# Nanobody replacements at the surface of an AraC-type domain

The starting nanobody covered an exposed strand, and the helix beside it, on a bacterial AraC-type arabinose-binding/dimerisation domain-containing protein. This surface mixed aromatic and aliphatic side chains with charges of both signs.

Target sequence: MLVELGKYKNLSEKDISEILMKEGFKRVYVWEDYPGSYYPEHSHEFYSAHIVLEGEIKIKTSEGEFVFRKGDRFDVEKGEIHSAKIGPKGCRYIVGEK

Starting nanobody: QVQLVETGGGLVQPGGSLKLSCAASGSLSDFAMFGWYRQAPGKQRELVATMNNGGIIYSEDSVKGRFTISRDNAKNTVYLQMNSLKPEDTAVYYCNAFRRRSLGGEYWGQGTQVTVSS

Predicted complex (target, then binder):
């Protein structure tokens, strides 16, 4: 799992979306999860990038637990098993899919 | 429940133009992304163009410069303007959308046939 902490803190949604488009992501959109939402262990058939705009999300992998907040990025590789827990204030984030 | 209805397909000669419409049963602002896909006989469905709620557009290289995705929020309608049509553009064209929250699903229209032939 690729991780970049705080790199996007001072960038607009438009700037972040354009960065992802330039990196070759074909589907770039804002996603919003309800407070306390839980996604049990799963994987995807695509590479995905996530940049947190508001709130927080906890990601658990075989290598540990990570909490992401505004300006943080985490990328999930194709087939990478993970679970997610949305923080008590929800989480709004930009998603890019390849 | 969201419904997406495509119209505007038909038979057209090479070099011609068509404008496809995708009417949504609800407000376009409820969606994170709209897309146009196509499926030719014997092939897998492929992406043509996308537009997110912020107006960021992606178009496949094979249609870039010829096809333009757009929308009219007042009519709850997404469009695909198709110019300089080629026989290889022959396919069923599908509108796609999904909501911007975790409880929403992904929605597909029934498709509209586009045939480019002399």
């Amino acid at each position: 799992m690729l991780v970049e902490l705080g790199k996007y803190k001072n960038l607009s949604e438009k700037d972040i979306s354009e960065i992802l488009m330039k990196e070759g992501f074909k589907r770039v959109y804002v996603w919003e999860d309800y407070p306390g939402s839980y996604y049990p262990e799963h994987s995807h058939e695509f590479y995905s990038a996530h940049i947190v705009l508001e709130g927080e999300i906890k990601i658990k992998t075989s290598e540990g637990e990570f909490v992401f907040r505004k300006g943080d990025r985490f990328d999930v590789e194709k087939g990478e098993i993970h679970s997610a827990k949305i923080g008590p204030k929800g989480c709004r984030y930009i998603v890019g899919e390849k | 429940q969201v419904q997406l209805v495509e119209t505007g397909g038909g038979l057209v000669q090479p070099g011609g133009s068509l404008k496809l419409s995708c009417a949504a049963s609800g407000s376009l602002s409820d969606f994170a992304m709209f897309g146009w896909y196509r499926q030719a006989p014997g092939k897998q469905r492929e992406l043509v163009a996308t537009m997110n709620n912020g107006g960021i557009i992606y178009s496949e290289d094979s249609v870039k410069g010829r096809f333009t995705i757009s929308r009219d929020n007042a009519k709850n309608t997404v469009y695909l303007q198709m110019n300089s049509l080629k026989p290889e553009d022959t396919a069923v064209y599908y509108c796609n959308a999904f909501r911007r929250r975790s409880l929403g699903g992904e929605y597909w229209g029934q498709g509209t046939q586009v045939t480019v032939s002399s």

All structures came from modelling, and all binding effects were predicted from those models, not measured. Residues are numbered sequentially along each chain, not by an antibody scheme. Each design was built from and compared with the incumbent, the best design up to that point.

At the outset, the binder's Ala32, Met33, Asn52 and Phe98 lay along the target's Arg27 to Trp31. Binder Ile56 and Tyr58 rested on Met21 in the target helix, while the CDR3 loop reached target Glu32 and Tyr34.

## 1. Gly54 and Glu106

With isoleucine in place of Gly54 in CDR2 and aspartate in place of Glu106 in CDR3, predicted affinity increased greatly. Gly54 had made no lasting contact, whereas Ile54 packed against target Glu13 and Val30. Glu106 had only grazed target Arg27, but the shorter Asp106 formed a salt bridge with it.

The binder also shifted, gaining a hydrogen bond from its Asn53 to the backbone of target Val30 and losing the salt bridge between its Glu60 and target Lys26. Added nonpolar packing and better charge pairing were both plausible contributors, but could not be separated. This design became the incumbent.

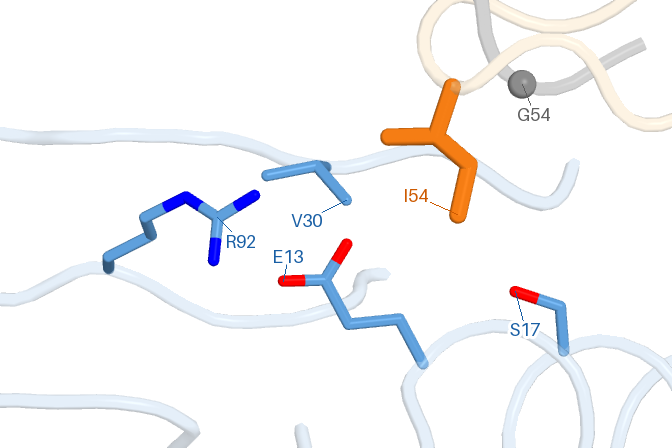
Isoleucine (orange) in place of Gly54 (gray), with target residues Glu13, Ser17, Val30 and Arg92 in blue. Dashes in these pictures mark polar contacts in a single prediction; the description keeps to bonds found in a majority of the models.

## 2. Ala32 and Gly104

Leucine in place of Ala32 in CDR1, together with arginine in place of Gly104 in CDR3, was predicted to weaken binding. Leu32 kept alanine's contact with target Tyr29 and also reached Trp31, while position 104 stayed clear of the target. However, binder Asn52 lost its hydrogen bond to the backbone of target Val28, and binder Arg100 lost its contacts with target Tyr29 and Tyr93. These losses may have outweighed the added packing. The incumbent was retained.

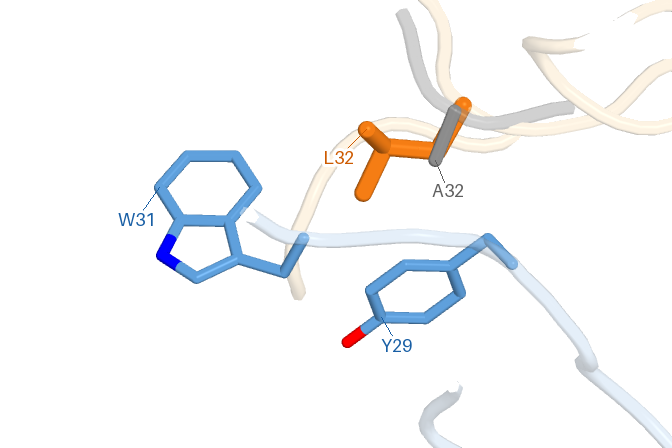
Leucine in place of Ala32, with target Tyr29 and Trp31.

## 3. Ala32 and Asn52

Tryptophan in place of Ala32 and serine in place of Asn52 in CDR2 were together computed to be highly unfavorable. No reliable pose emerged. In the incumbent, Ala32 sat against target Tyr29 and Asn52 bonded to the backbone of target Val28. An indole ring may have been too bulky at the first site, or serine too short at the second. Neither was kept.

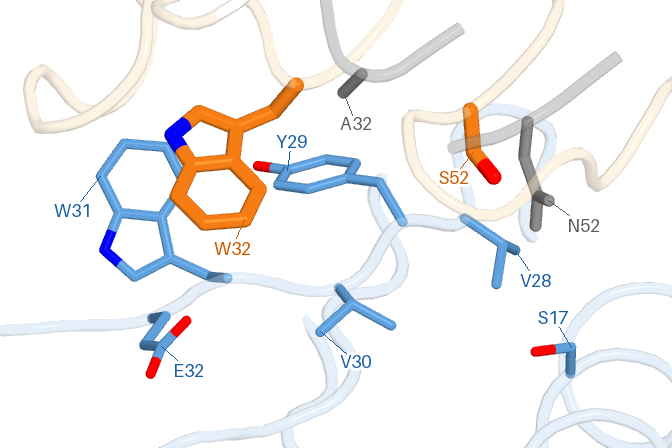
Tryptophan in place of Ala32 and serine in place of Asn52, with target Ser17 and Val28 through Glu32.

## 4. Arg99

Aspartate in place of Arg99 in CDR3 was predicted to diminish binding. Neither residue held a steady contact with the target, so the effect appeared indirect. Binder Arg101 lost its packing against target Phe46 and its salt bridge with Glu97, although binder Ile56 gained contacts on the helix. The charge reversal may have rearranged CDR3, and Arg99 was retained.

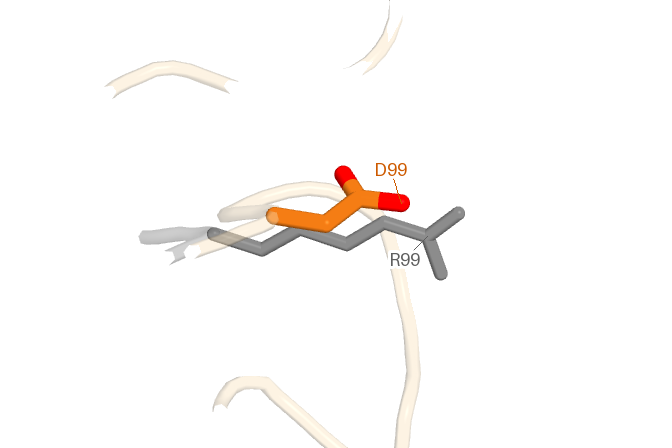
Aspartate in place of Arg99, with no target residue near enough to be drawn.

## 5. Asn52

Predicted affinity decreased sharply with tryptophan in place of Asn52. The binding pose could no longer be modelled with confidence. Asparagine's small amide had suited the exposed backbone at target Val28, and a large, rigid ring probably could not reproduce that hydrogen bond in the space available. Both designs that removed Asn52 had thus lost a dependable pose, and the incumbent stood.

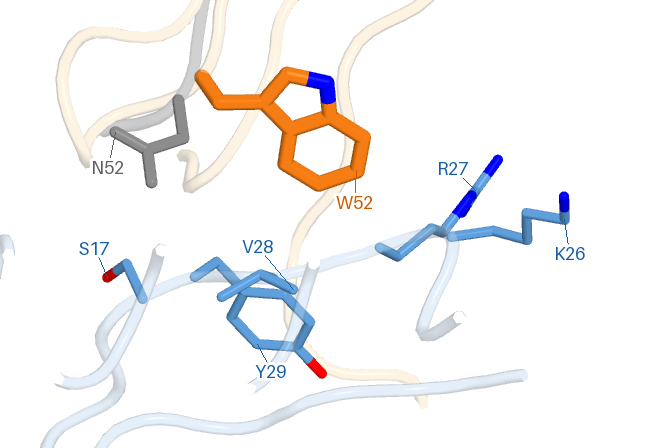
Tryptophan in place of Asn52, with target Ser17 and Lys26 through Tyr29.

## 6. Phe34

Leucine in place of Phe34 in CDR1 left predicted affinity essentially unchanged. Neither side chain engaged the target, and exchanging one hydrophobic residue for another away from the interface was apparently tolerated. The replacement was not carried forward.

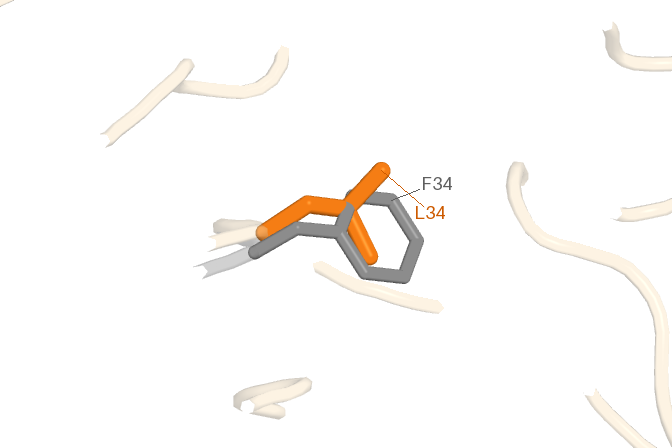
Leucine in place of Phe34, with no target residue within drawing range.

## 7. Tyr58 and Arg101

The combination of asparagine in place of Tyr58 in CDR2 and glutamate in place of Arg101 in CDR3 was predicted to destabilize the complex. Asn58 gave up only a glancing contact with target Met21. Arg101, by contrast, had packed on target Phe46, formed a salt bridge with Glu97 and bonded to the backbone of Lys98. Glu101 kept the Phe46 contact but placed a negative charge beside Glu97. Repulsion was the likelier cause, though neither replacement was tested alone. Both were discarded.

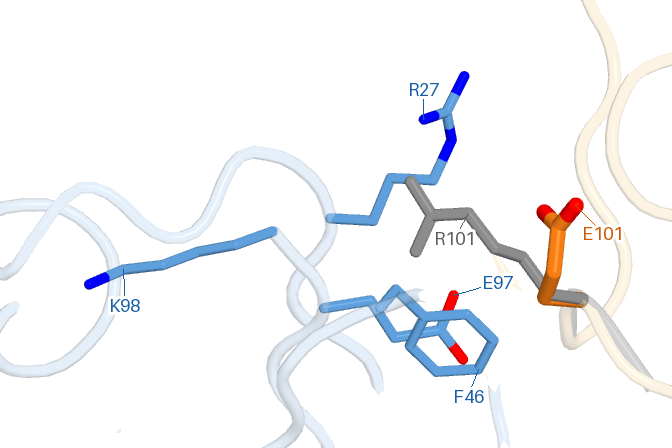
Glutamate in place of Arg101, with target Arg27, Phe46, Glu97 and Lys98.

## 8. Ile56

Valine in place of Ile56 in CDR2 was predicted to strengthen binding. Isoleucine had packed on target Lys14, and valine added Ser17 and Met21, on successive turns of the same helix. Removing one carbon while keeping a branched, nonpolar side chain may have let the loop settle closer to that helix. This design became the incumbent.

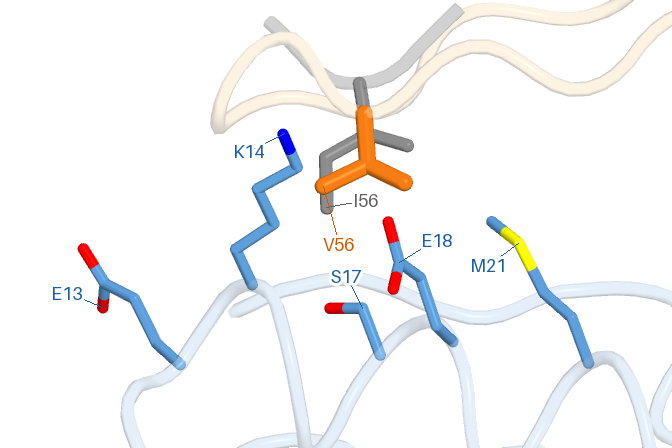
Valine in place of Ile56, with target Glu13, Lys14, Ser17, Glu18 and Met21.

## 9. Ile57 and Ser102

Threonine in place of Ile57 in CDR2, paired with glycine in place of Ser102 in CDR3, produced a large decrease in predicted affinity. Neither original residue had a stable target contact, and Thr57 merely brushed target Met21. Elsewhere, binder Arg101 lost its salt bridge with target Glu97, and framework Tyr37 lost its hydrogen bond to target Arg27. Glycine could have loosened the loop next to Arg101, but its effect was not isolated. The incumbent was kept.

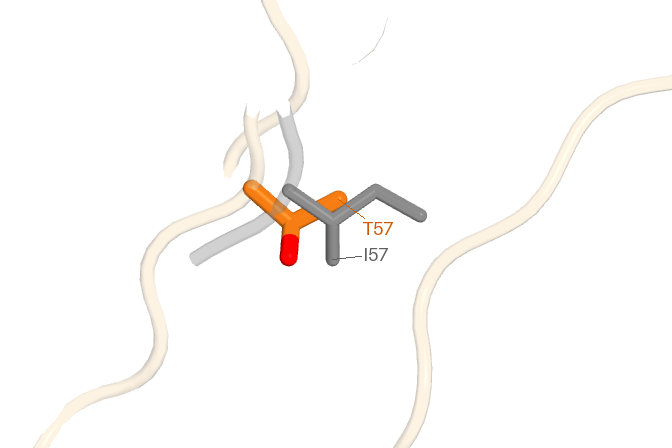
Threonine in place of Ile57, with no target residue close enough to appear.

## 10. Met33

Valine in place of Met33 in CDR1 was computed to be unfavorable. Methionine had packed on target Arg27 and Val28, whereas the shorter valine touched Tyr29 instead. Binder Tyr37 again lost its bond to target Arg27, and binder Arg101 no longer packed on target Glu97. New contacts, including binder Tyr58 on target Met21, apparently did not compensate in this background. Met33 remained for the time being.

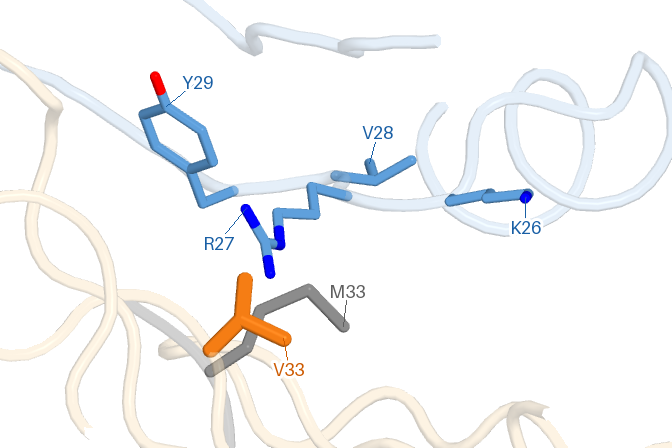
Valine in place of Met33, with target Lys26 through Tyr29.

## 11. Phe98 and Arg101

Two CDR3 replacements, glutamine in place of Phe98 and aspartate in place of Arg101, were predicted to destabilize the complex severely. The design had no trustworthy pose. It lacked both the aromatic ring that had packed on target Arg27 and Tyr29 and the positive charge that had paired with target Glu97. Either loss could have mattered, and the incumbent was unchanged.

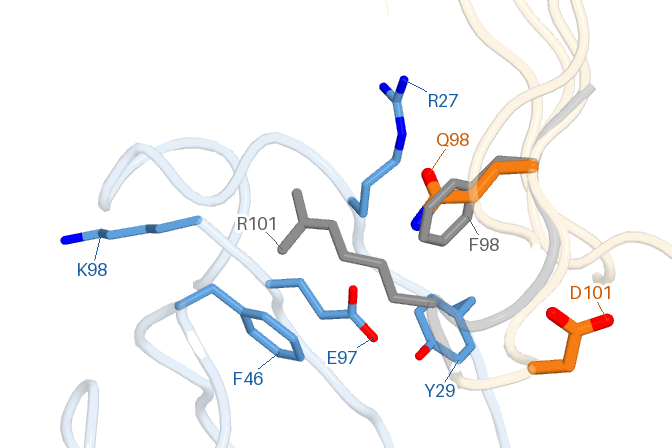
Glutamine in place of Phe98 and aspartate in place of Arg101, laid onto the incumbent's pose, with target Arg27, Tyr29, Phe46, Glu97 and Lys98.

## 12. Ala32

Leucine in place of Ala32, now on its own, was computed to be roughly neutral. It again extended the packing from target Tyr29 to Trp31. Meanwhile, binder Tyr37 lost its bond to target Arg27, and binder Arg100 let go of target Tyr29 and Tyr93. The gain and losses seemed to cancel, and the design was not adopted.

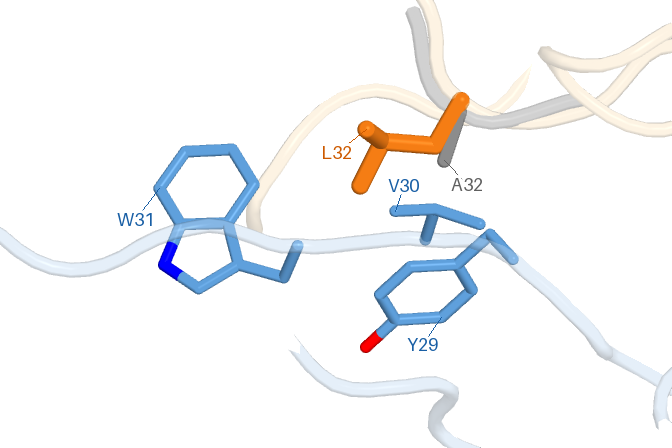
Leucine in place of Ala32, with target Tyr29, Val30 and Trp31.

## 13. Gly104

Arginine in place of Gly104 was predicted to weaken binding substantially. Where glycine had made no contact, arginine formed a salt bridge with target Glu97 but also approached the like charge of target Arg27. Binder Arg101 lost its packing on target Phe46, and the hydrogen bonds from binder Tyr37 and Arg100 disappeared. In this pose, repulsion and crowding probably cost more than the new ion pair supplied. Gly104 was retained.

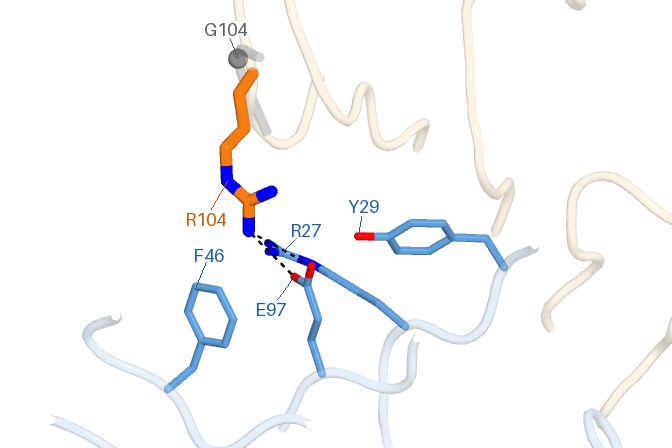
Arginine in place of Gly104, with target Arg27, Tyr29, Phe46 and Glu97.

## 14. Ala32, Met33 and Ile57

Leucine in place of Ala32, valine in place of Met33 and threonine in place of Ile57 were jointly predicted to boost binding. Leu32 covered target Tyr29 and Trp31, and Val33 now touched both Arg27 and Tyr29. Thr57 only skimmed target Met21, but binder Asn52 and Tyr58 gained packing against it. The hydrogen bonds from binder Tyr37 and Arg100 were lost, so neither appeared essential.

Separately, Leu32 had been neutral and Val33 unfavorable in the predictions, and Thr57 had appeared only in a much poorer pair. A larger residue at 32 may have complemented a smaller one at 33, but the gain could be assigned only to the combination. All three passed into the new incumbent.

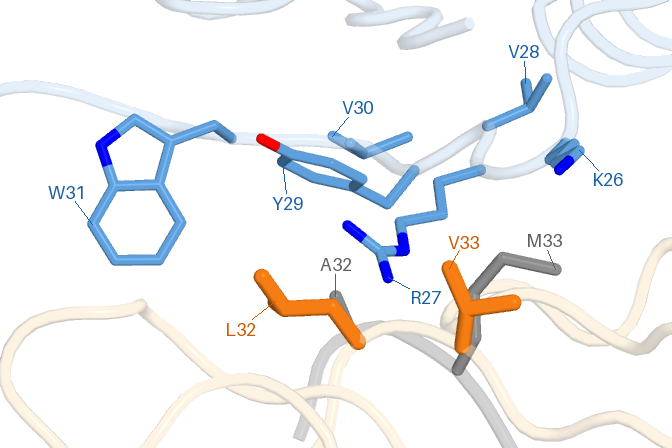
Valine in place of Met33 and leucine in place of Ala32, with target Lys26 through Trp31.

## 15. Asp30, Tyr58 and Gly104

Predicted affinity held about steady with arginine in place of Asp30 in CDR1, aspartate in place of Tyr58 and arginine in place of Gly104. Position 30 remained off the interface, and Asp58 touched target Met21 as tyrosine had. Unlike in design 13, Arg104 made no persistent target contact, which may explain why it was tolerated here. The incumbent stayed.

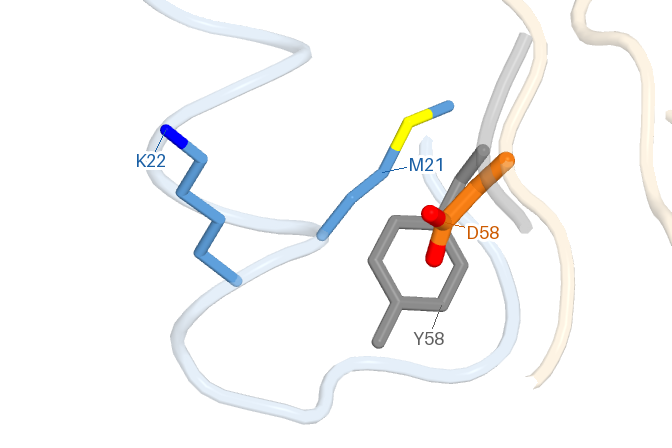
Aspartate in place of Tyr58, with target Met21 and Lys22.

## 16. Asp30, Phe34 and Leu103

Arginine in place of Asp30, leucine in place of Phe34 and glycine in place of Leu103 in CDR3 had no appreciable effect on predicted binding. None of these positions steadily touched the target before or after replacement, consistent with the flat result. None of the replacements was kept.

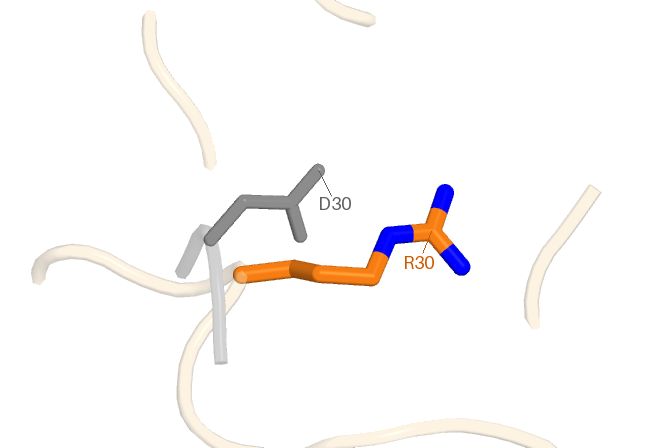
Arginine in place of Asp30, with no target residue near enough to be shown.

## 17. Leu32, Asn53 and Tyr58

Isoleucine in place of Leu32, lysine in place of Asn53 in CDR2 and histidine in place of Tyr58 were together predicted to diminish binding greatly. Ile32 still packed on target Tyr29 and Trp31, and His58 on Met21. Lys53, however, lost asparagine's hydrogen bond to the backbone of target Val30, and binder Ile54 lost its packing on that residue. Release of CDR2 from Val30 was the most plausible explanation, although Lys53 was not tested alone. The incumbent was retained.

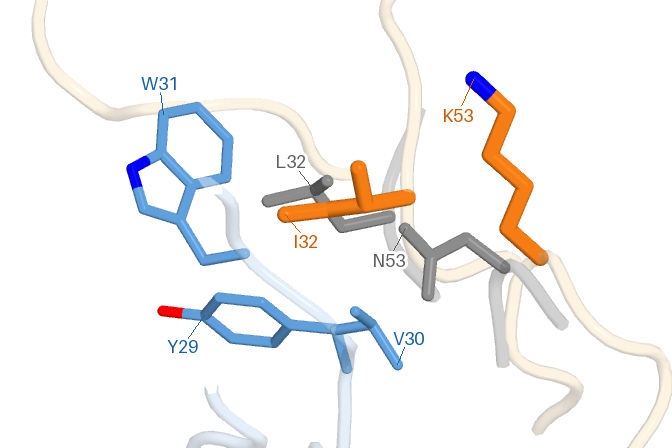
Isoleucine in place of Leu32 and lysine in place of Asn53, with target Tyr29, Val30 and Trp31.

## The best design and the target's preferences

Design 14 was the best overall, with a confidently modelled interface and a predicted affinity far above that of the start. It carried Leu32, Val33, Ile54, Val56, Thr57 and Asp106.

Final nanobody: QVQLVETGGGLVQPGGSLKLSCAASGSLSDFLVFGWYRQAPGKQRELVATMNNIGVTYSEDSVKGRFTISRDNAKNTVYLQMNSLKPEDTAVYYCNAFRRRSLGGDYWGQGTQVTVSS

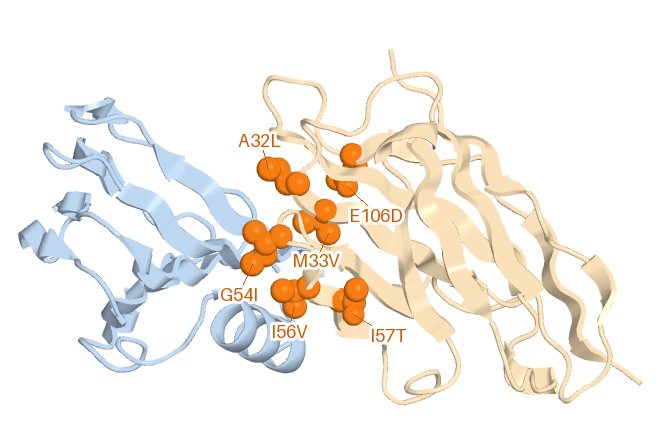
The final complex, with the target in pale blue, the binder in pale orange and side chains that differ from the start as orange spheres.

The predictions favored a binder that gripped the backbone of the target's strand with small amides, Asn52 at target Val28 and Asn53 at target Val30. Beside these, they favored branched nonpolar residues: Ile54 against target Glu13 and Val30, and the compact Val56 along the helix at Lys14, Ser17 and Met21. Target Arg27, Tyr29 and Trp31 were best covered by the binder's aromatic Phe98 and its aliphatic Leu32 and Val33, the latter two introduced together with Thr57. The preferred charges were an acid at binder position 106 for target Arg27 and an arginine at 101 for target Glu97.

The predictions argued against bulk at binder position 52, acids at 99 or 101, and an arginine at 104 that came near target Arg27. Designs that gave up Asn53 or Phe98, or put tryptophan at 32, also fared badly, though always alongside other replacements. Binder positions 30, 34 and 103 appeared permissive. Extra contacts alone did not ensure a predicted gain, particularly when the backbone hydrogen bonds of CDR2 or the contacts of Arg101 were lost in exchange.